# Tuning a nanobody against a UrcA family protein

The target is a UrcA family protein from *Sphingobium*: MLKTSLTGVALAALLLPIAATARTSNGDVLVTGEYRGETRSMTVALRDLDLRQDRAVNRAESRIRYAVKQVCDINSARELYEQRDYKACYDPAMDSAQNDLDQRISIARAT

The starting nanobody, numbered sequentially along its chain: DVQLVESGGGLVQPGGSLRLSCAASESIFGLFKMAWYRQGPGEQRELVAVISFSGNTTYADSVKGRFTISRDNAKNMVYLLMSNLRPEDTAVYYCNRIYSTPWGQGTQVTVSS

Folding the sequences together gives this model.
């Protein structure tokens, strides 16, 4: 019935997400990327942006794209194998940051 | 402002297939979740499918298994492949960013025997 892997996943998920929800009140998004085993992070400020407005959302997304490029070292990805490693960093980092931003937009646009 | 142009709609018989296209005027697709919505006669607009930057997809229950959303970030295009179409799929289909206005004119899909 219950597998050890399921128990471990559930425990890790319960212990870790509380820290992520604390960041939503700060107005900043932490962008994290892992490239070839090296983890880099960059904070993206959003406090100056009124996310009820589409222009502000566009600006937030541009800041996140820049941060993802920086933490994934886009300027060094020249060979095909480097491009695969870059994509393995870029795609999850972008998705994670967009999910955080989507949550903030949803909160800002609720009545 | 970014403009979104939907195309590929038409008249099709039940069980048929169509591929819709969404072209953006700028390259901001690369950062945003993109979505297809539809609005049937006398109905509110509803979310049909969502695709993340990396290609992760989510579908409304009514279309899961029949519709496939995809994107080509290099061409600033989003697609909706609709298979096994039913009369209740008849609607104007719109693409947009999540949480974004304004809307394009959409593309009409009519499924009729």
């Amino acid at each position: 019935m219950l597998k050890t892997s399921l128990t471990g996943v559930a425990l890790a998920a319960l212990l870790l997400p509380i820290a992520a929800t604390a960041r939503t009140s700060n107005g900043d998004v932490l962008v994290t990327g892992e490239y070839r085993g090296e983890t880099r992070s960059m904070t993206v400020a959003l406090r100056d942006l009124d996310l009820r407005q589409d222009r502000a959302v566009n600006r937030a997304e541009s800041r996140i794209r820049y941060a993802v490029k920086q933490v994934c070292d886009i300027n060094s990805a020249r060979e095909l194998y480097e491009q695969r490693d870059y994509k393995a960093c870029y795609d999850p980092a972008m998705d994670s940051a967009q999910n955080d931003l989507d949550q903030r937009i949803s909160i800002a646009r609720a009545t | 402002d970014v403009q979104l142009v939907e195309s590929g709609g038409g008249l099709v018989q039940p069980g048929g297939s169509l591929r819709l296209s969404c072209a953006a005027s700028e390259s901001i697709f690369g950062l945003f979740k993109m979505a297809w919505y539809r609005q049937g006669p006398g109905e509110q607009r509803e979310l049909v499918a969502v695709i993340s930057f990396s290609g992760n997809t989510t579908y409304a229950d009514s279309v899961k298994g029949r519709f496939t959303i995809s994107r080509d970030n290099a061409k600033n295009m989003v697609y909706l492949l609709m298979s096994n179409l039913r009369p209740e799929d008849t609607a104007v289909y719109y693409c947009n960013r999540i949480y974004s206005t304004p809307w394009g004119q959409g593309t009409q899909v009519t499924v009729s025997s």

Every structure and outcome here is a computed prediction, not a lab measurement.

## Step 1: S54R/Y99S

What does S54R/Y99S do to the binder's affinity for the target?

Prediction: Lowers it.

In the starting design, our first parent, S54 in CDR2 hydrogen-bonds to target D95, and Y99 in CDR3 rests against target I105. The variant cannot be placed reliably. Crowding from arginine or loss of the aromatic ring could each be responsible, and the pair is dropped.

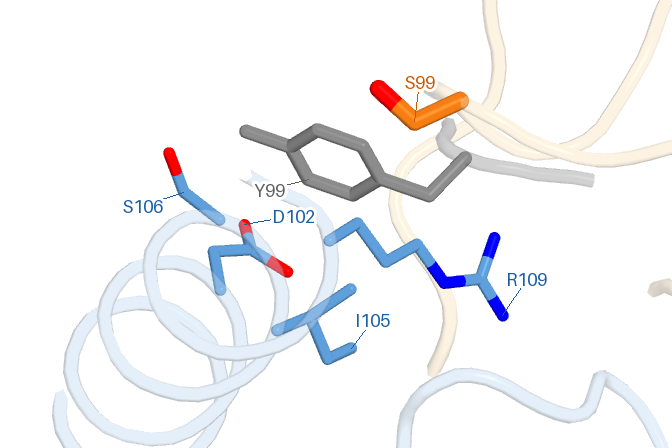
Y99S near target D102, I105, S106 and R109, with the variant overlaid on the parent's pose (old side chain gray, new orange, target blue). Dashes in these pictures mark polar contacts in a single prediction; only those that persist from model to model count as bonds in the text.

## Step 2: Y99F

Is the Y99F variant expected to bind the target worse?

Prediction: Yes, worse.

Phenylalanine keeps the ring that meets target I105 and sheds only the hydroxyl, yet the binding pose becomes uncertain. A polar group may help here, though tyrosine's contacts don't show how. The parent stays.

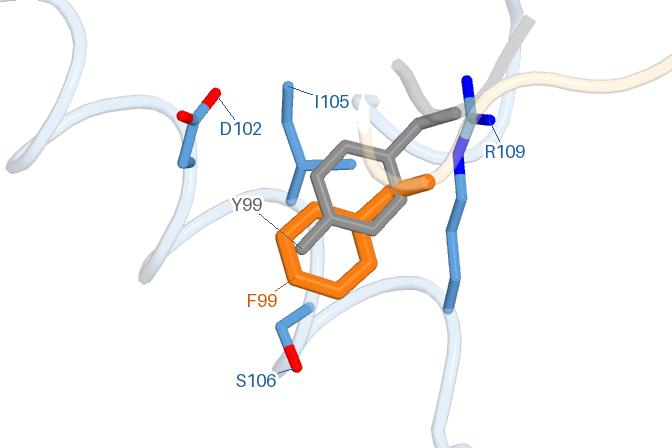
Y99F with target D102, I105, S106 and R109.

## Step 3: G30T/Y99W

How does G30T/Y99W fare against the target compared with the parent?

Prediction: It fares better.

Tryptophan keeps the contact with target I105, extends it to D102 and S106, and hydrogen-bonds to D102, with a backbone hydrogen bond to R109 as well. In CDR1, G30 only grazes target M94, while T30 grazes both M94 and R65.

The broad ring and its NH donor plausibly help, but the two substitutions arrive together, so neither can claim the gain. Both carry forward.

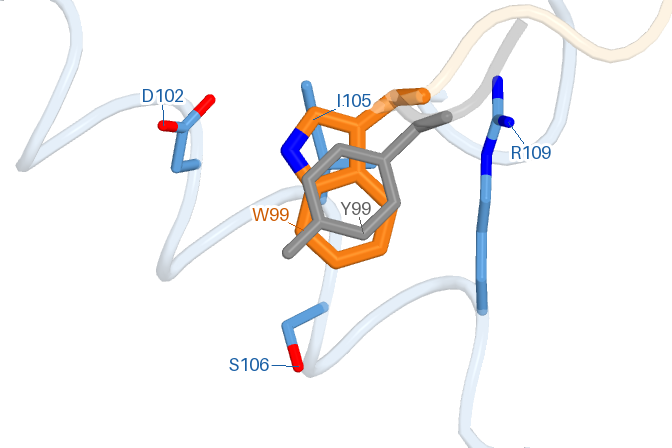
Y99W with target D102, I105, S106 and R109.

## Step 4: P102K

True or false: P102K weakens the modelled binding.

Prediction: False, it strengthens it.

Both proline and lysine at this CDR3 position only brush target D54. The new contacts appear elsewhere: binder K33 settles against target Q98, and binder T101 against D54. A positive charge may suit this acidic surface, or removing proline may let the loop adjust. This variant becomes the parent.

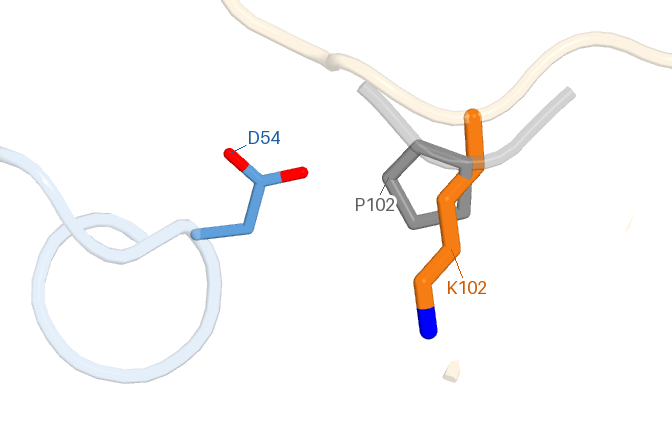
P102K beside target D54.

## Step 5: I28Y/F53N

Any predicted binding penalty from I28Y/F53N?

Prediction: Yes, a penalty.

F53 in CDR2 lies against target Y90, D91 and M94, with a backbone hydrogen bond to D95. Asparagine trades all that for a hydrogen bond to D91. In CDR1, I28's light touch on target S62 and R65 gives way to no lasting contact.

The binder shifts, and although its W99 now leans on target R109, its S52 and S54 each lose a hydrogen bond to D95. A loosened CDR2 is a likely cause, but I28Y may contribute. Neither is kept.

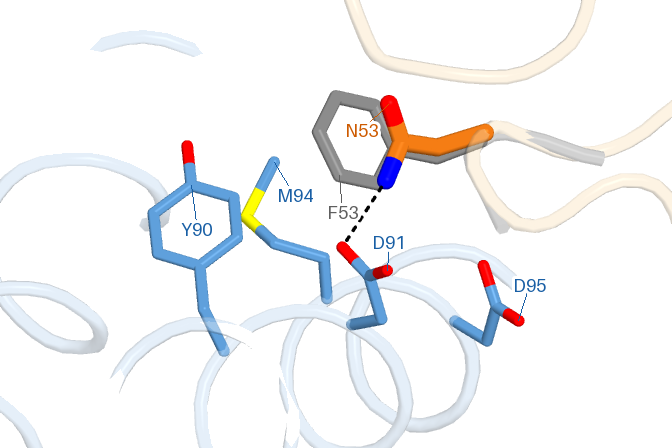
F53N with target Y90, D91, M94 and D95.

## Step 6: F32K

What does F32K do to the computed affinity?

Prediction: Lowers it sharply.

F32 in CDR1 sits against target E61 and Q98. Lysine forms a salt bridge with E61 but lets go of Q98. Binder K33 also loses its hold on Q98, and binder F53 its backbone hydrogen bond to D95. A charge pair apparently cannot replace a ring that supports neighboring contacts, so F32 stays.

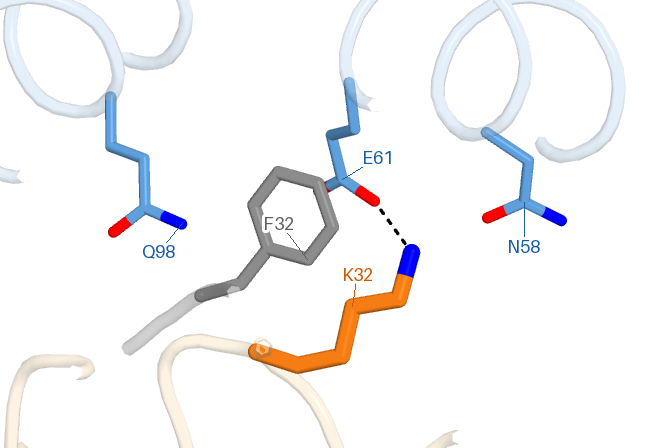
F32K with target N58, E61 and Q98.

## Step 7: F32I/F53L

Should we expect F32I/F53L to bind worse?

Prediction: Yes, worse.

Both rings become smaller aliphatic side chains. I32 keeps target E61 but not Q98, while L53 keeps Y90 and M94 but loses D91 and D95. Binder K33's backbone bond to Q98 and S54's contact with D91 also go. Hydrophobicity alone seems insufficient at one or both sites, and the parent stands.

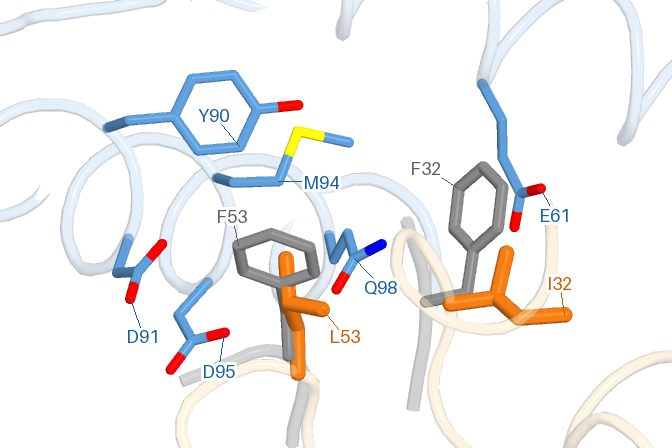
F32I/F53L with target E61, Y90, D91, M94, D95 and Q98.

## Step 8: K33H

How does the K33H variant compare with the parent?

Prediction: It fares much worse.

K33 in CDR1 contacts target Q98, hydrogen-bonds to N99 and forms a salt bridge with D102. Histidine holds on to Q98 alone, and the binder moves. Shorter and mostly neutral, it probably lacks the reach and charge for D102. Lysine is retained.

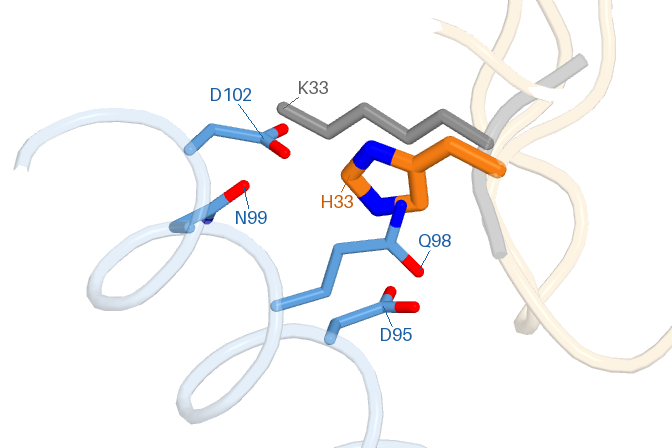
K33H with target D95, Q98, N99 and D102.

## Step 9: K102R

True or false: K102R makes the nanobody a weaker binder in the model.

Prediction: False, it becomes a stronger one.

Arginine keeps the positive charge and, like lysine, only skims target D54. Binder T30 gains a hydrogen bond to target R65, while binder T101 eases away from D54. The local contacts don't explain the gain, which may be indirect. R102 joins the parent.

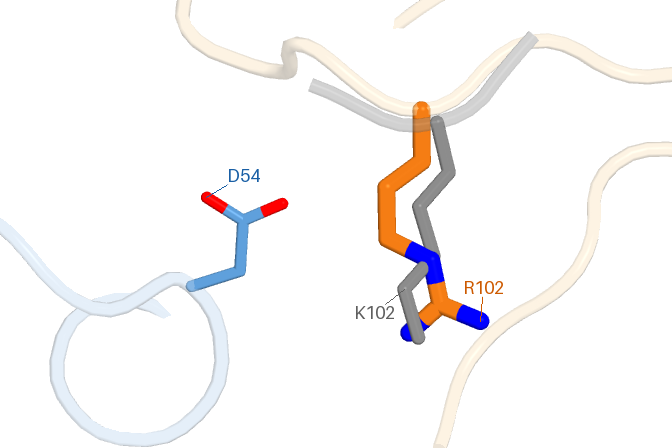
K102R beside target D54.

## Step 10: R97N

Does R97N carry a predicted binding penalty?

Prediction: Yes, a large one.

R97 in CDR3 hydrogen-bonds to target N58 and forms a salt bridge with E61. Asparagine makes no stable contact, presumably because it is short and uncharged. Binder T101 returns to target D54, but T30 loses its bond to R65. The substitution is discarded.

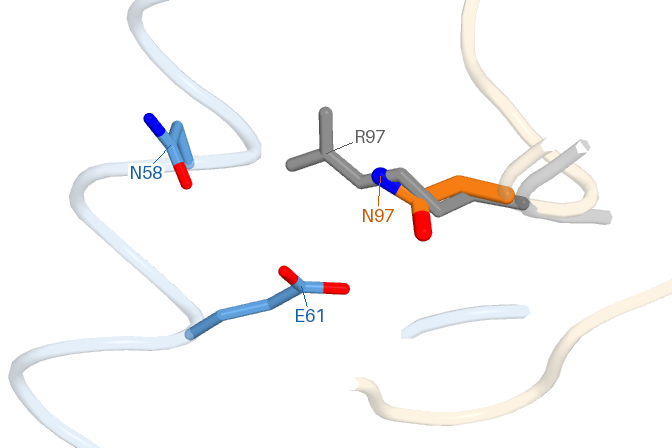
R97N with target N58 and E61.

## Step 11: T101Y

What happens to the expected affinity with T101Y?

Prediction: It drops steeply.

T101 in CDR3 sits at the fringe, just reaching target D54 and R109. Tyrosine presses against R109, but binder W99 stops lying against target E61. The added bulk may disturb a more valuable neighbor. The parent is unchanged.

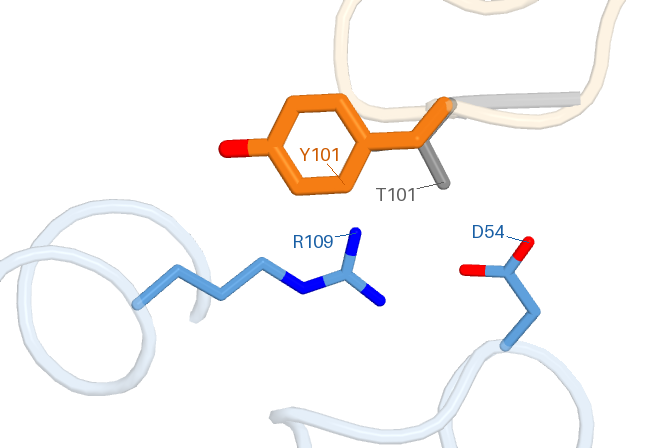
T101Y with target D54 and R109.

## Step 12: W99V

Is W99V predicted to bind the target worse?

Prediction: Yes, far worse.

In the current parent, binder W99 covers target D54, V57, E61 and I105, hydrogen-bonds to E61 and keeps its backbone bond to R109. With valine, no dependable pose emerges. Together with step 2, this suggests the site needs both a broad ring and a polar group. Tryptophan remains.

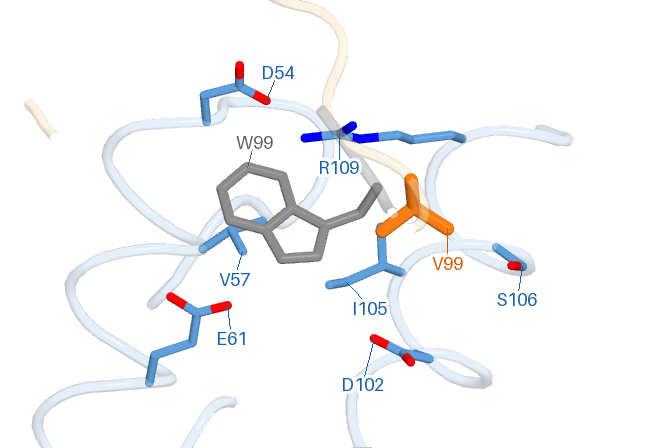
W99V with target D54, V57, E61, D102, I105, S106 and R109.

## Step 13: S54K

How does S54K measure up against the parent?

Prediction: It fares far worse.

Binder S54 nestles against target D91 and hydrogen-bonds to D95 through both backbone and side chain. Lysine might seem a natural partner for two aspartates, yet the model finds no convincing placement, echoing the arginine-bearing variant of step 1. The spot probably needs a short side chain, and serine stays.

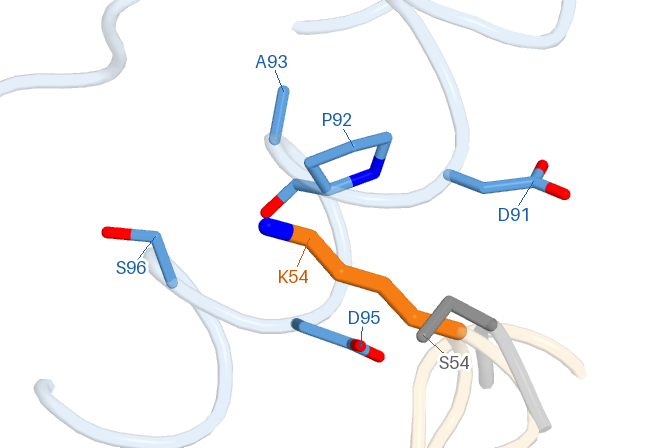
S54K overlaid on the parent's pose, with target D91, P92, A93, D95 and S96.

## Step 14: F32Y/S52T

True or false: F32Y/S52T weakens the computed binding.

Prediction: True, it becomes weaker.

The parent's F32 now contacts target E61, I64, M94 and Q98. Tyrosine leaves I64 and M94 for L101 and D102, hydrogen-bonding to D102 and the Q98 backbone. In CDR2, S52's hydrogen bond to target D95 fades to a faint touch with threonine.

Binder T30 also loses its bond to R65, and binder R97 and W99 lose their polar links to E61. The new bonds seem not to cover these losses, though either substitution could be the cause. Both are dropped.

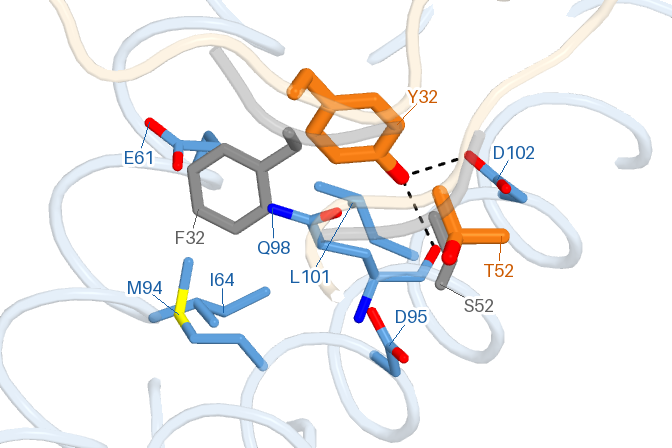
F32Y/S52T with target E61, I64, M94, D95, Q98, L101 and D102.

## Step 15: K33H/F53T

Any modelled binding penalty from K33H/F53T?

Prediction: Yes, a heavy one.

This removes the binder's charged partner for target D102 and its ring over Y90, D91 and M94, and the pose is left unresolved. K33H is already costly alone in step 8, so the share due to F53T is unclear. The parent stands.

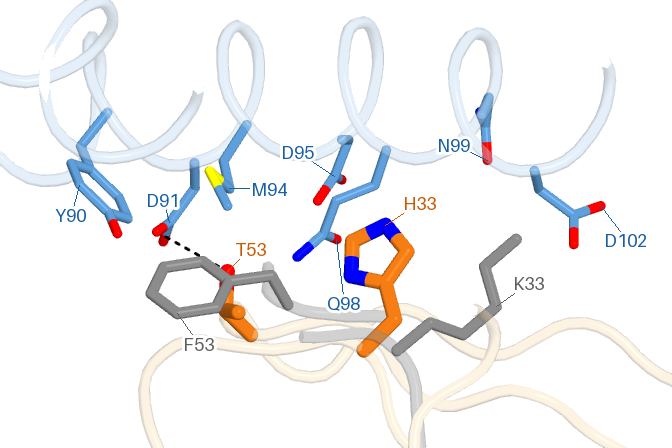
K33H/F53T with target Y90, D91, M94, D95, Q98, N99 and D102.

## Step 16: F32W

What does F32W do to the predicted affinity?

Prediction: Lowers it substantially.

Tryptophan meets the same target residues as phenylalanine: E61, I64, M94 and Q98. The only contact lost is binder T30's hydrogen bond to target R65, which hardly explains so large a drop. The bigger ring may fit awkwardly. F32 is kept.

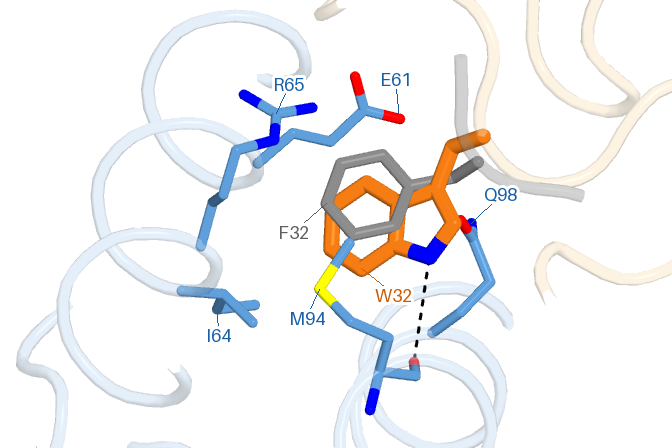
F32W with target E61, I64, R65, M94 and Q98.

## What this target wants

The best design comes from step 9 and carries G30T/Y99W/P102R. It is predicted to bind far better than the starting nanobody, with a confidently modelled interface.

Its sequence: DVQLVESGGGLVQPGGSLRLSCAASESIFTLFKMAWYRQGPGEQRELVAVISFSGNTTYADSVKGRFTISRDNAKNMVYLLMSNLRPEDTAVYYCNRIWSTRWGQGTQVTVSS

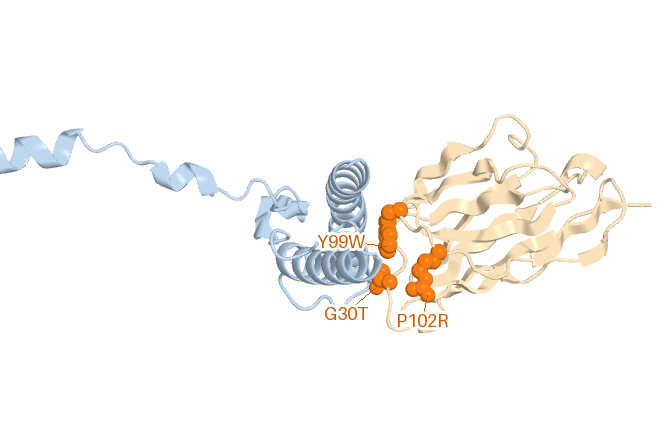
The final complex, with the target pale blue, the binder pale orange and side chains that differ from the start as orange spheres.

The predictions favor well-matched aromatic rings on this helical surface. Binder W99 spans target D54, V57, E61 and I105 while offering a hydrogen bond. F32 fits among target E61, I64, M94 and Q98, and every variant replacing it fares worse. F53 covers target Y90, D91 and M94, though its replacements are only tested in pairs.

They also favor long, positive side chains that reach specific acids: binder K33 for target D102, and binder R97 for target E61 and N58. Around target D95, the preference is for small hydrogen-bonding residues, the binder's S52 and S54. At the edges, binder T30 bonds to target R65, and arginine is the best residue tried at binder position 102 despite little direct contact.

The predictions argue against shrinking the rings, enlarging F32 or T101, and giving up the charges of K33 or R97. Nearby acids alone do not justify a lysine, as binder positions 32 and 54 show. A new contact is best judged alongside what the rest of the interface loses.